# Fitting a nanobody to a PIN domain-containing protein

A surface that mixes charged and greasy side chains poses an awkward chemical problem. Burying hydrocarbon is favorable, but polar groups give up water as an interface closes and need new partners in return. Our target, a PIN domain-containing protein from Actinomycetota, presents such a mixture to a 116-residue nanobody.

Target sequence: MNERGRLVVLDASAVLAWLMRERGKEIVDRMLAVAVVPASALTEALYRAVERRHALPAGELYQSLLVAGIAVEAVTEPDAVRAGELIAWSRTHDEDRLHRSLSLGDGLCIAVAERLDLVVTGGDDYWASVPMRVDYAPFR

Starting nanobody: QVQLVESGGGLVQPRGSLRLSCAASGFTIDDYVFSWYRQAPGKEREMVSTILVYLNVTNYSDSVKGRFTISRDNAKNTVYLHMNSLKPEDTAVYYCNARLGFDSPWGQGTQVTVSS

The two are predicted to dock like this:
């Protein structure tokens, strides 16, 4: 369910860029108060930050995101079905031998954004070619 | 010093139009979230419209959707609320707000009165 006043869904890369102070972090910082983060994208951003030896544990990173104003959105059964469709599409329409396709997390994030009817933002140019029902806008 | 100044309010007949302006100084609007709120006498302040300037993504309350348009002009460092098909129920003080991280400045407000 979309909270009133939310404008954008962040994928894991956007969240991670903010957590790890990577390129684009300033733009993501401006979005947090109007952002929705799917639970699956939150999971990915948190474990990747820990893998990359962030000084804070995952629980404290999560609290910092909440203080910054994000809303976390649950992944639902319809999201799982839609994500399956998107991921399958991406694996059967790889016209580039670089093997670009959607990960499980990517498919779930797009599906949540579609259900909420919100723009989704991330750092992967491939998403611009995916036939999603909402707009994709890269943050960097 | 960071400041927002609202202008453009006034008295208007039903079905009329107004354009409100929110002029920002002390920072550039380019990357920030701006919102218009309104407060009618005896009521709580309510959100009217919000814009994420960087992506030009907008949202509207149900009560104004289709009649009001939020926009920006980065060159003039100003956010606008274009109000069409005005109704007596739109009578309120309108406030602009910017989200700058730790600071979320508000303007002083501009009165909009729609005659009944």
């Amino acid at each position: 369910m979309n909270e009133r006043g939310r404008l954008v869904v962040l994928d894991a890369s956007a969240v991670l860029a903010w957590l790890m102070r990577e390129r684009g972090k300033e733009i993501v910082d401006r979005m947090l108060a109007v952002a929705v983060v799917p639970a699956s994208a939150l999971t990915e951003a948190l474990y990747r930050a820990v893998e990359r030896r962030h000084a804070l544990p995952a629980g404290e990173l999560y609290q910092s995101l909440l203080v910054a104003g994000i809303a976390v959105e649950a992944v639902t059964e319809p999201d799982a079905v839609r994500a399956g469709e998107l991921i399958a599409w991406s694996r059967t329409h790889d016209e580039d031998r670089l093997h670009r396709s959607l990960s499980l997390g990517d498919g779930l994030c797009i599906a949540v954004a579609e259900r909420l009817d919100l723009v989704v933002t991330g750092g992967d140019d491939y998403w611009a070619s995916v036939p999603m029902r909402v707009d994709y806008a890269p943050f960097r | 010093q960071v400041q927002l100044v609202e202008s453009g309010g006034g008295l208007v007949q039903p079905r009329g139009s107004l354009r409100l302006s929110c002029a920002a100084s002390g920072f550039t609007i380019d990357d920030y979230v701006f919102s218009w709120y309104r407060q009618a006498p005896g009521k709580e302040r309510e959100m009217v419209s919000t814009i994420l300037v960087y992506l030009n993504v907008t949202n509207y309350s149900d009560s104004v959707k289709g009649r009001f348009t939020i926009s920006r002009d980065n060159a003039k460092n100003t956010v606008y609320l274009h109000m069409n098909s005005l109704k007596p129920e739109d009578t309120a003080v309108y406030y602009c707000n910017a989200r700058l991280g730790f600071d979320s400045p508000w303007g002083q407000g501009t009165q909009v009165t729609v005659s009944s």

Every structure and outcome here is computed, not measured. Numbering runs sequentially along each chain rather than following an antibody scheme, and CDR1 to CDR3 are the nanobody's variable loops.

Each trial makes substitutions in the reference, the best nanobody so far. The first reference is the starting design, which has no reliably predicted position on the target.

## Trial 1: glycine in place of Tyr32, isoleucine in place of Val57

Could these substitutions cost the binder some of its grip?

Result: No, the predicted grip stays about the same. Removing a ring from CDR1 and adding a carbon in CDR2 leaves the docking uncertain, so there are no contacts to compare. The reference stands.

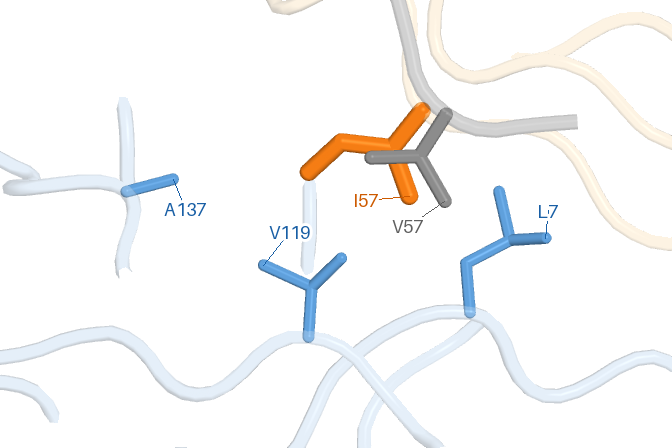
Isoleucine in place of Val57 near target Leu7, Val119 and Ala137, with the old side chain gray, the new one orange and target residues blue. Dashes in these pictures mark polar contacts in a single prediction; a bond that most other predictions lack is treated as absent in the text.

## Trial 2: phenylalanine in place of Leu55

What does this CDR2 substitution mean for target engagement?

Result: Engagement is predicted to strengthen. A definite pose emerges, with Phe55 against the target's Met31, Thr121, Ala137, Pro138 and Phe139. A broad, flat ring plausibly covers this mostly nonpolar patch better than branched leucine can. Phe55 joins the reference.

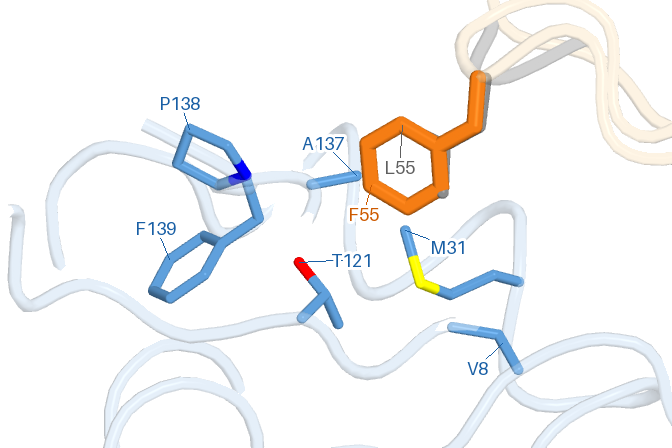
Phenylalanine in place of Leu55, with target Val8, Met31, Thr121, Ala137, Pro138 and Phe139.

## Trial 3: serine in place of Asp30, glutamine in place of Tyr54

Does this pair raise, lower or preserve binding?

Result: It sharply lowers predicted binding, and the pose becomes uncertain. Asp30 in CDR1 has no consistent target contact, whereas Tyr54 in CDR2 rests on target Ile27. Polar glutamine may be a poor neighbor for that hydrocarbon, though the two effects cannot be separated. Neither substitution is kept.

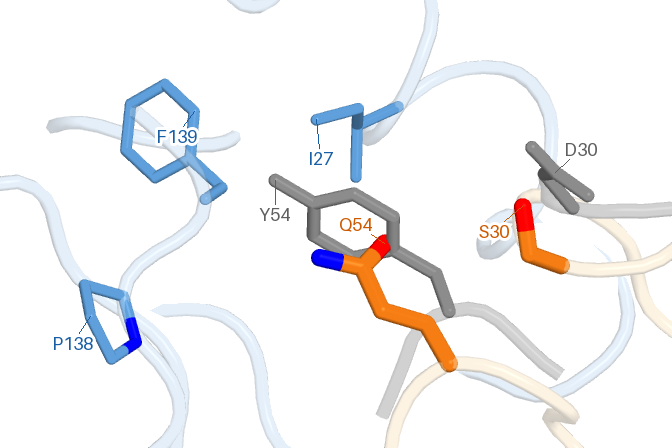
Glutamine in place of Tyr54 and serine in place of Asp30, with target Ile27, Pro138 and Phe139.

## Trial 4: phenylalanine in place of Tyr32, tryptophan in place of Phe55

If only these two rings change, does binding remain the same?

Result: No, predicted binding falls steeply, leaving no dependable pose. In the reference, Tyr32 lies against target Arg30 and hydrogen-bonds to it. Phenylalanine lacks its hydroxyl, while tryptophan brings extra bulk to the patch that Phe55 covers. Either could be responsible, and both are dropped.

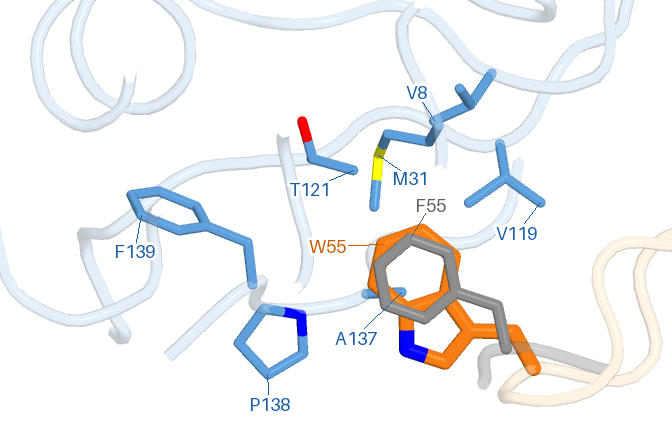
Tryptophan in place of Phe55, with target residues including Met31, Thr121, Ala137 and Phe139.

## Trial 5: tryptophan in place of Ile51, threonine in place of Asn59

Is this CDR2 variant predicted to improve on the reference?

Result: No, it is a large step backward, with no settled docking. Ile51 only grazes target Leu7, while Asn59 meets target Met1 and Leu7. Bulky tryptophan might distort the loop, or branched threonine might fit less well. The reference is unchanged.

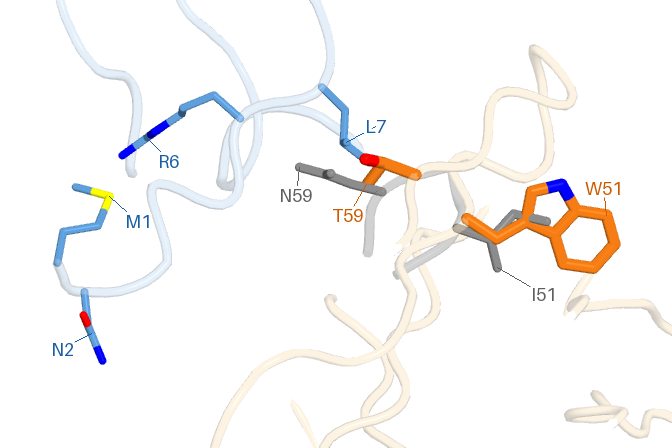
Threonine in place of Asn59 and tryptophan in place of Ile51, with target Met1, Asn2, Arg6 and Leu7.

## Trial 6: isoleucine in place of Val33, glycine in place of Leu52

Could this pair loosen the binder's grip?

Result: Yes, the modelled grip loosens greatly, and the binder can no longer be placed reliably. In the reference, Val33 touches target Val34 and Leu52 touches target Met31. Glycine removes a nonpolar side chain and adds flexibility, while isoleucine may crowd its neighbors. Both are discarded.

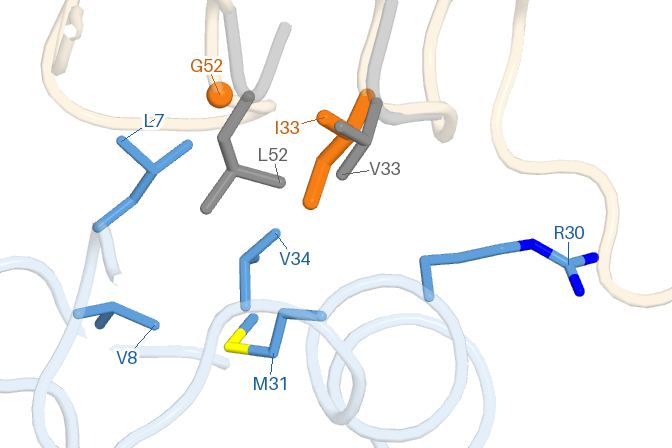
Glycine in place of Leu52 and isoleucine in place of Val33, laid onto the earlier design's pose, with target residues including Met31 and Val34.

## Trial 7: serine in place of Tyr32, valine in place of Leu52

What happens to engagement with these two smaller side chains?

Result: Engagement is probably weaker. Ser32 hardly reaches target Arg30, losing tyrosine's packing and hydrogen bond, and Val52 meets target Leu7 instead of Met31. Binder Val33 picks up Met31, but other contacts go, including that of Phe55 with target Pro138. The rearrangement apparently fails to compensate, and the reference stays.

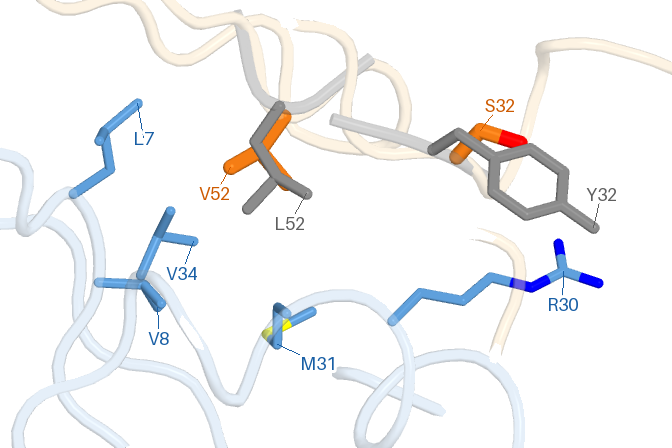
Valine in place of Leu52 and serine in place of Tyr32, with target Leu7, Val8, Arg30, Met31 and Val34.

## Trial 8: phenylalanine in place of Thr58, leucine in place of Arg99

Do these substitutions raise, lower or preserve binding?

Result: They raise predicted binding substantially. In CDR3, Arg99 only brushes target Ala33 and Val34, whereas Leu99 lies against target Arg4. Binder Ser35 gains a hydrogen bond to Arg4 and binder Tyr37 gains one to target Glu3, while contacts with target Met1 disappear.

Removing a positive charge may let Arg4 settle in, with leucine against its hydrocarbon stem. Position 58 barely reaches target Leu7 before or after, but its contribution cannot be excluded. Both substitutions enter the reference.

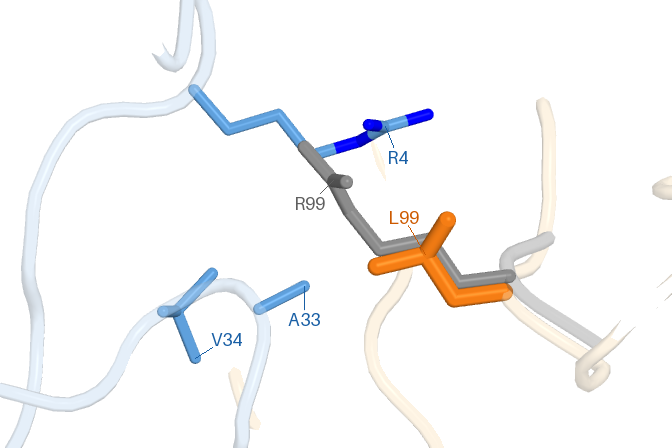
Leucine in place of Arg99, with target Arg4, Ala33 and Val34.

## Trial 9: proline in place of Tyr32, glycine in place of Ser35

With only these CDR1 differences, does binding stay the same?

Result: No, it is predicted to drop heavily, and no clear pose remains. The pair removes the side chains that hydrogen-bond to target Arg30 and Arg4, respectively. Rigid proline and flexible glycine may also disturb the backbone. Neither is retained.

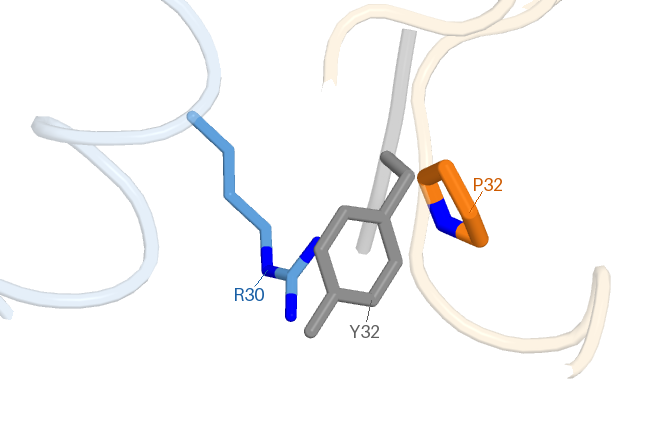
Proline in place of Tyr32, with target Arg30.

## Trial 10: tryptophan in place of Phe55

Is this substitution, on its own, a predicted improvement?

Result: No, it is a major setback. Tryptophan still touches target Val8, Met31, Thr121 and Ala137, but trades Pro138 for Phe139. Binder Leu52 loses target Val8, and binder Tyr37 loses hydrogen bonds to target Glu3 and Arg4. The larger ring seems to shift the wider interface, so Phe55 stays.

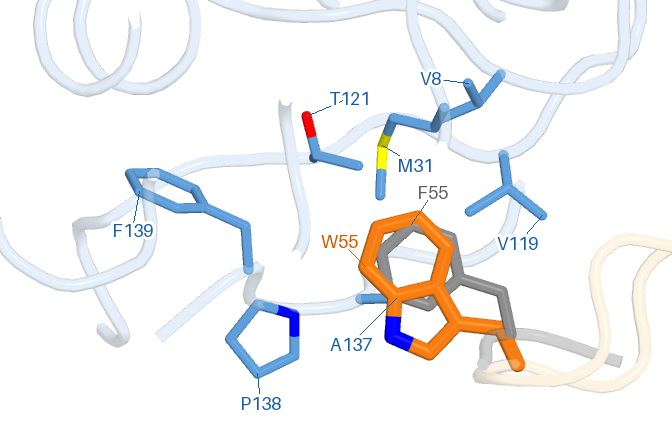
Tryptophan in place of Phe55, with target residues including Val8, Met31, Pro138 and Phe139.

## Trial 11: methionine in place of Tyr54

Could this substitution cost the binder some grip?

Result: No, the computed grip is roughly as before. Methionine takes over the contact with target Ile27, although binder Phe55 loses target Pro138. Nonpolar surface seems to matter more here than an aromatic ring. With no clear gain, the reference keeps Tyr54.

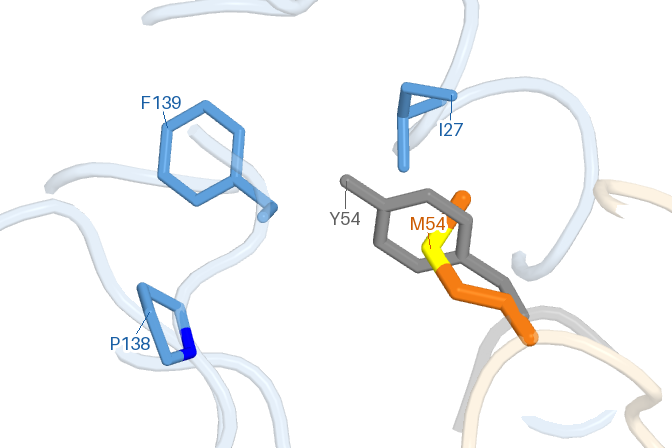
Methionine in place of Tyr54, with target Ile27, Pro138 and Phe139.

## Trial 12: phenylalanine in place of Tyr32, valine in place of Thr50

How does engagement respond to losing these two hydroxyls?

Result: It is expected to weaken. Phe32 still lies against target Arg30, but without the hydrogen bond. In CDR2, Val50 keeps threonine's contact with target Arg4 and adds Leu7, while binder Tyr37 and Met47 lose their packing against target Glu3. Either hydroxyl may matter, and both remain in the reference.

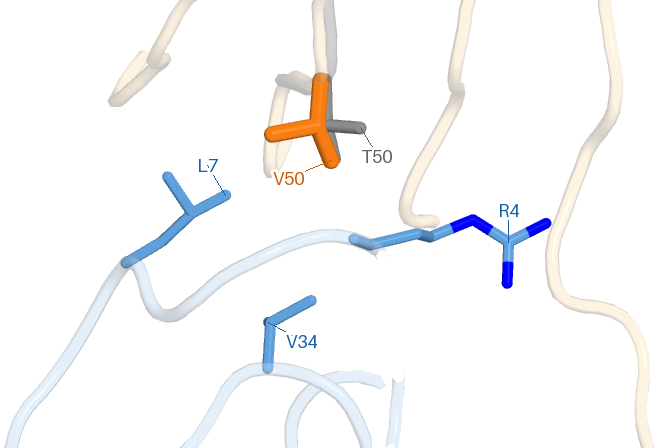
Valine in place of Thr50, with target Arg4, Leu7 and Val34.

## Trial 13: tyrosine in place of Ser35

Does this substitution raise, lower or preserve binding?

Result: It lowers predicted binding. Serine hydrogen-bonds to target Arg4, whereas tyrosine merely skims target Ala33 and Val34. Binder Tyr37 also loses its bonds to target Glu3 and Arg4. The longer side chain presumably puts its hydroxyl in the wrong place, and Ser35 is retained.

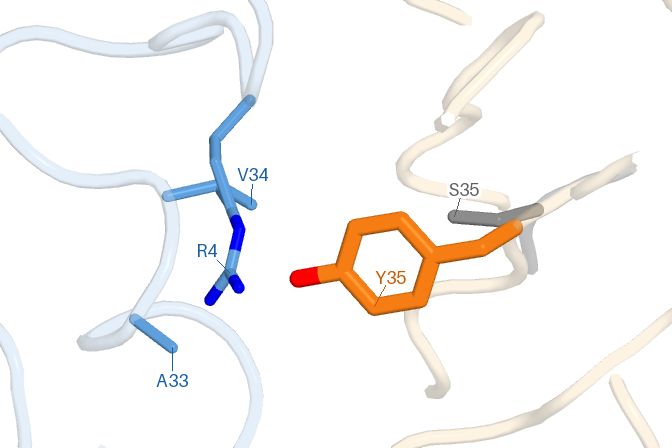
Tyrosine in place of Ser35, with target Arg4, Ala33 and Val34.

## Trial 14: serine in place of Asp31, asparagine in place of Ser104

If these are the only differences, does binding remain the same?

Result: No, predicted binding increases. In CDR1, Asp31 packs against target Ile27 and Arg30 and forms a salt bridge with the latter; Ser31 makes just a hydrogen bond to Arg30. Position 104 in CDR3 has no lasting target contact either way, and binder Tyr37 loses its bonds to target Glu3 and Arg4.

The contacts do not explain the gain, though serine may be easier to strip of water than aspartate. Both substitutions are carried forward.

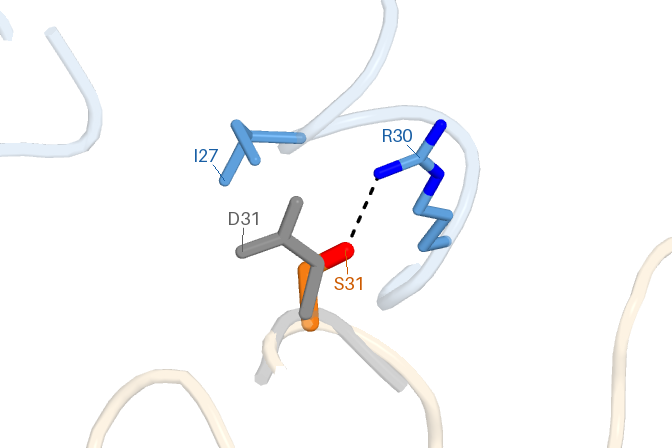
Serine in place of Asp31, with target Ile27 and Arg30.

## Trial 15: isoleucine in place of Thr50, glutamate in place of Leu99

Is this variant predicted to improve on the reference?

Result: No, it falls far behind. Glu99 forms a salt bridge with target Arg4, and Ile50 touches both Arg4 and target Leu7. However, binder Ser35 loses its hydrogen bond to Arg4, and binder Asn59 loses one to that arginine's backbone. Either substitution may unsettle this network, and neither is adopted.

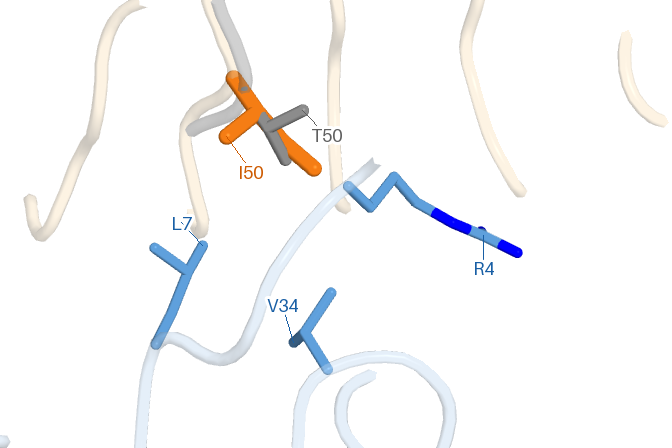
Isoleucine in place of Thr50, with target Arg4, Leu7 and Val34.

## The overall best design

The best design comes from trial 14 and carries Ser31, Phe55, Phe58, Leu99 and Asn104. It has a confidently modelled interface and far better predicted binding than the start.

Final nanobody: QVQLVESGGGLVQPRGSLRLSCAASGFTIDSYVFSWYRQAPGKEREMVSTILVYFNVFNYSDSVKGRFTISRDNAKNTVYLHMNSLKPEDTAVYYCNALLGFDNPWGQGTQVTVSS

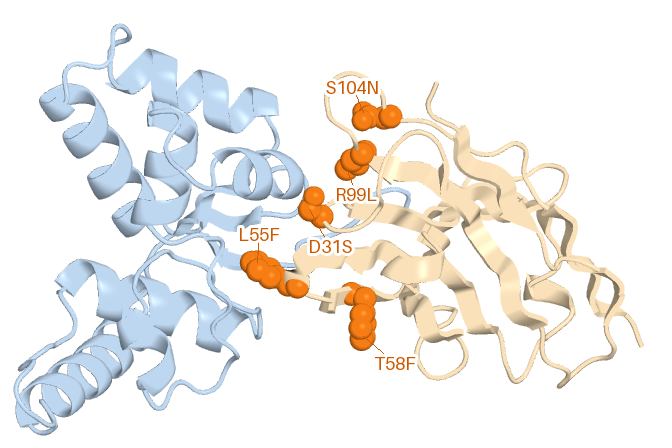
The final complex, with the target pale blue, the binder pale orange and side chains that differ from the start as orange spheres.

## What this target wants from a binder

The predictions favor a nonpolar CDR2 face. Phenylalanine at binder position 55 covers target Val8, Met31, Thr121, Ala137 and Pro138, and does better than leucine or tryptophan. Beside it, binder Leu52 meets Val8 and Met31, and either tyrosine or methionine at 54 suits target Ile27. Binder Val33 adds contact with target Val34, and Val57 with target Leu7 and Val119.

Around the target's arginines, the favored design uses neutral partners. Binder Ser35, Asn97 and Asn59 hydrogen-bond to Arg4, the last through the target's backbone, while Thr50, Leu99 and framework Met47 pack against it. At Arg30, binder Ser31 supplies a hydrogen bond and Tyr32 a ring.

The clearest things to avoid are tryptophan at 55 and tyrosine at 35, each unfavorable on its own. Paired substitutions also suggest caution about replacing Tyr32, shrinking Leu52, making position 50 more hydrophobic, or putting glutamine at 54 or a charge at 99. In these predictions, a salt bridge to an arginine is no guarantee of better binding.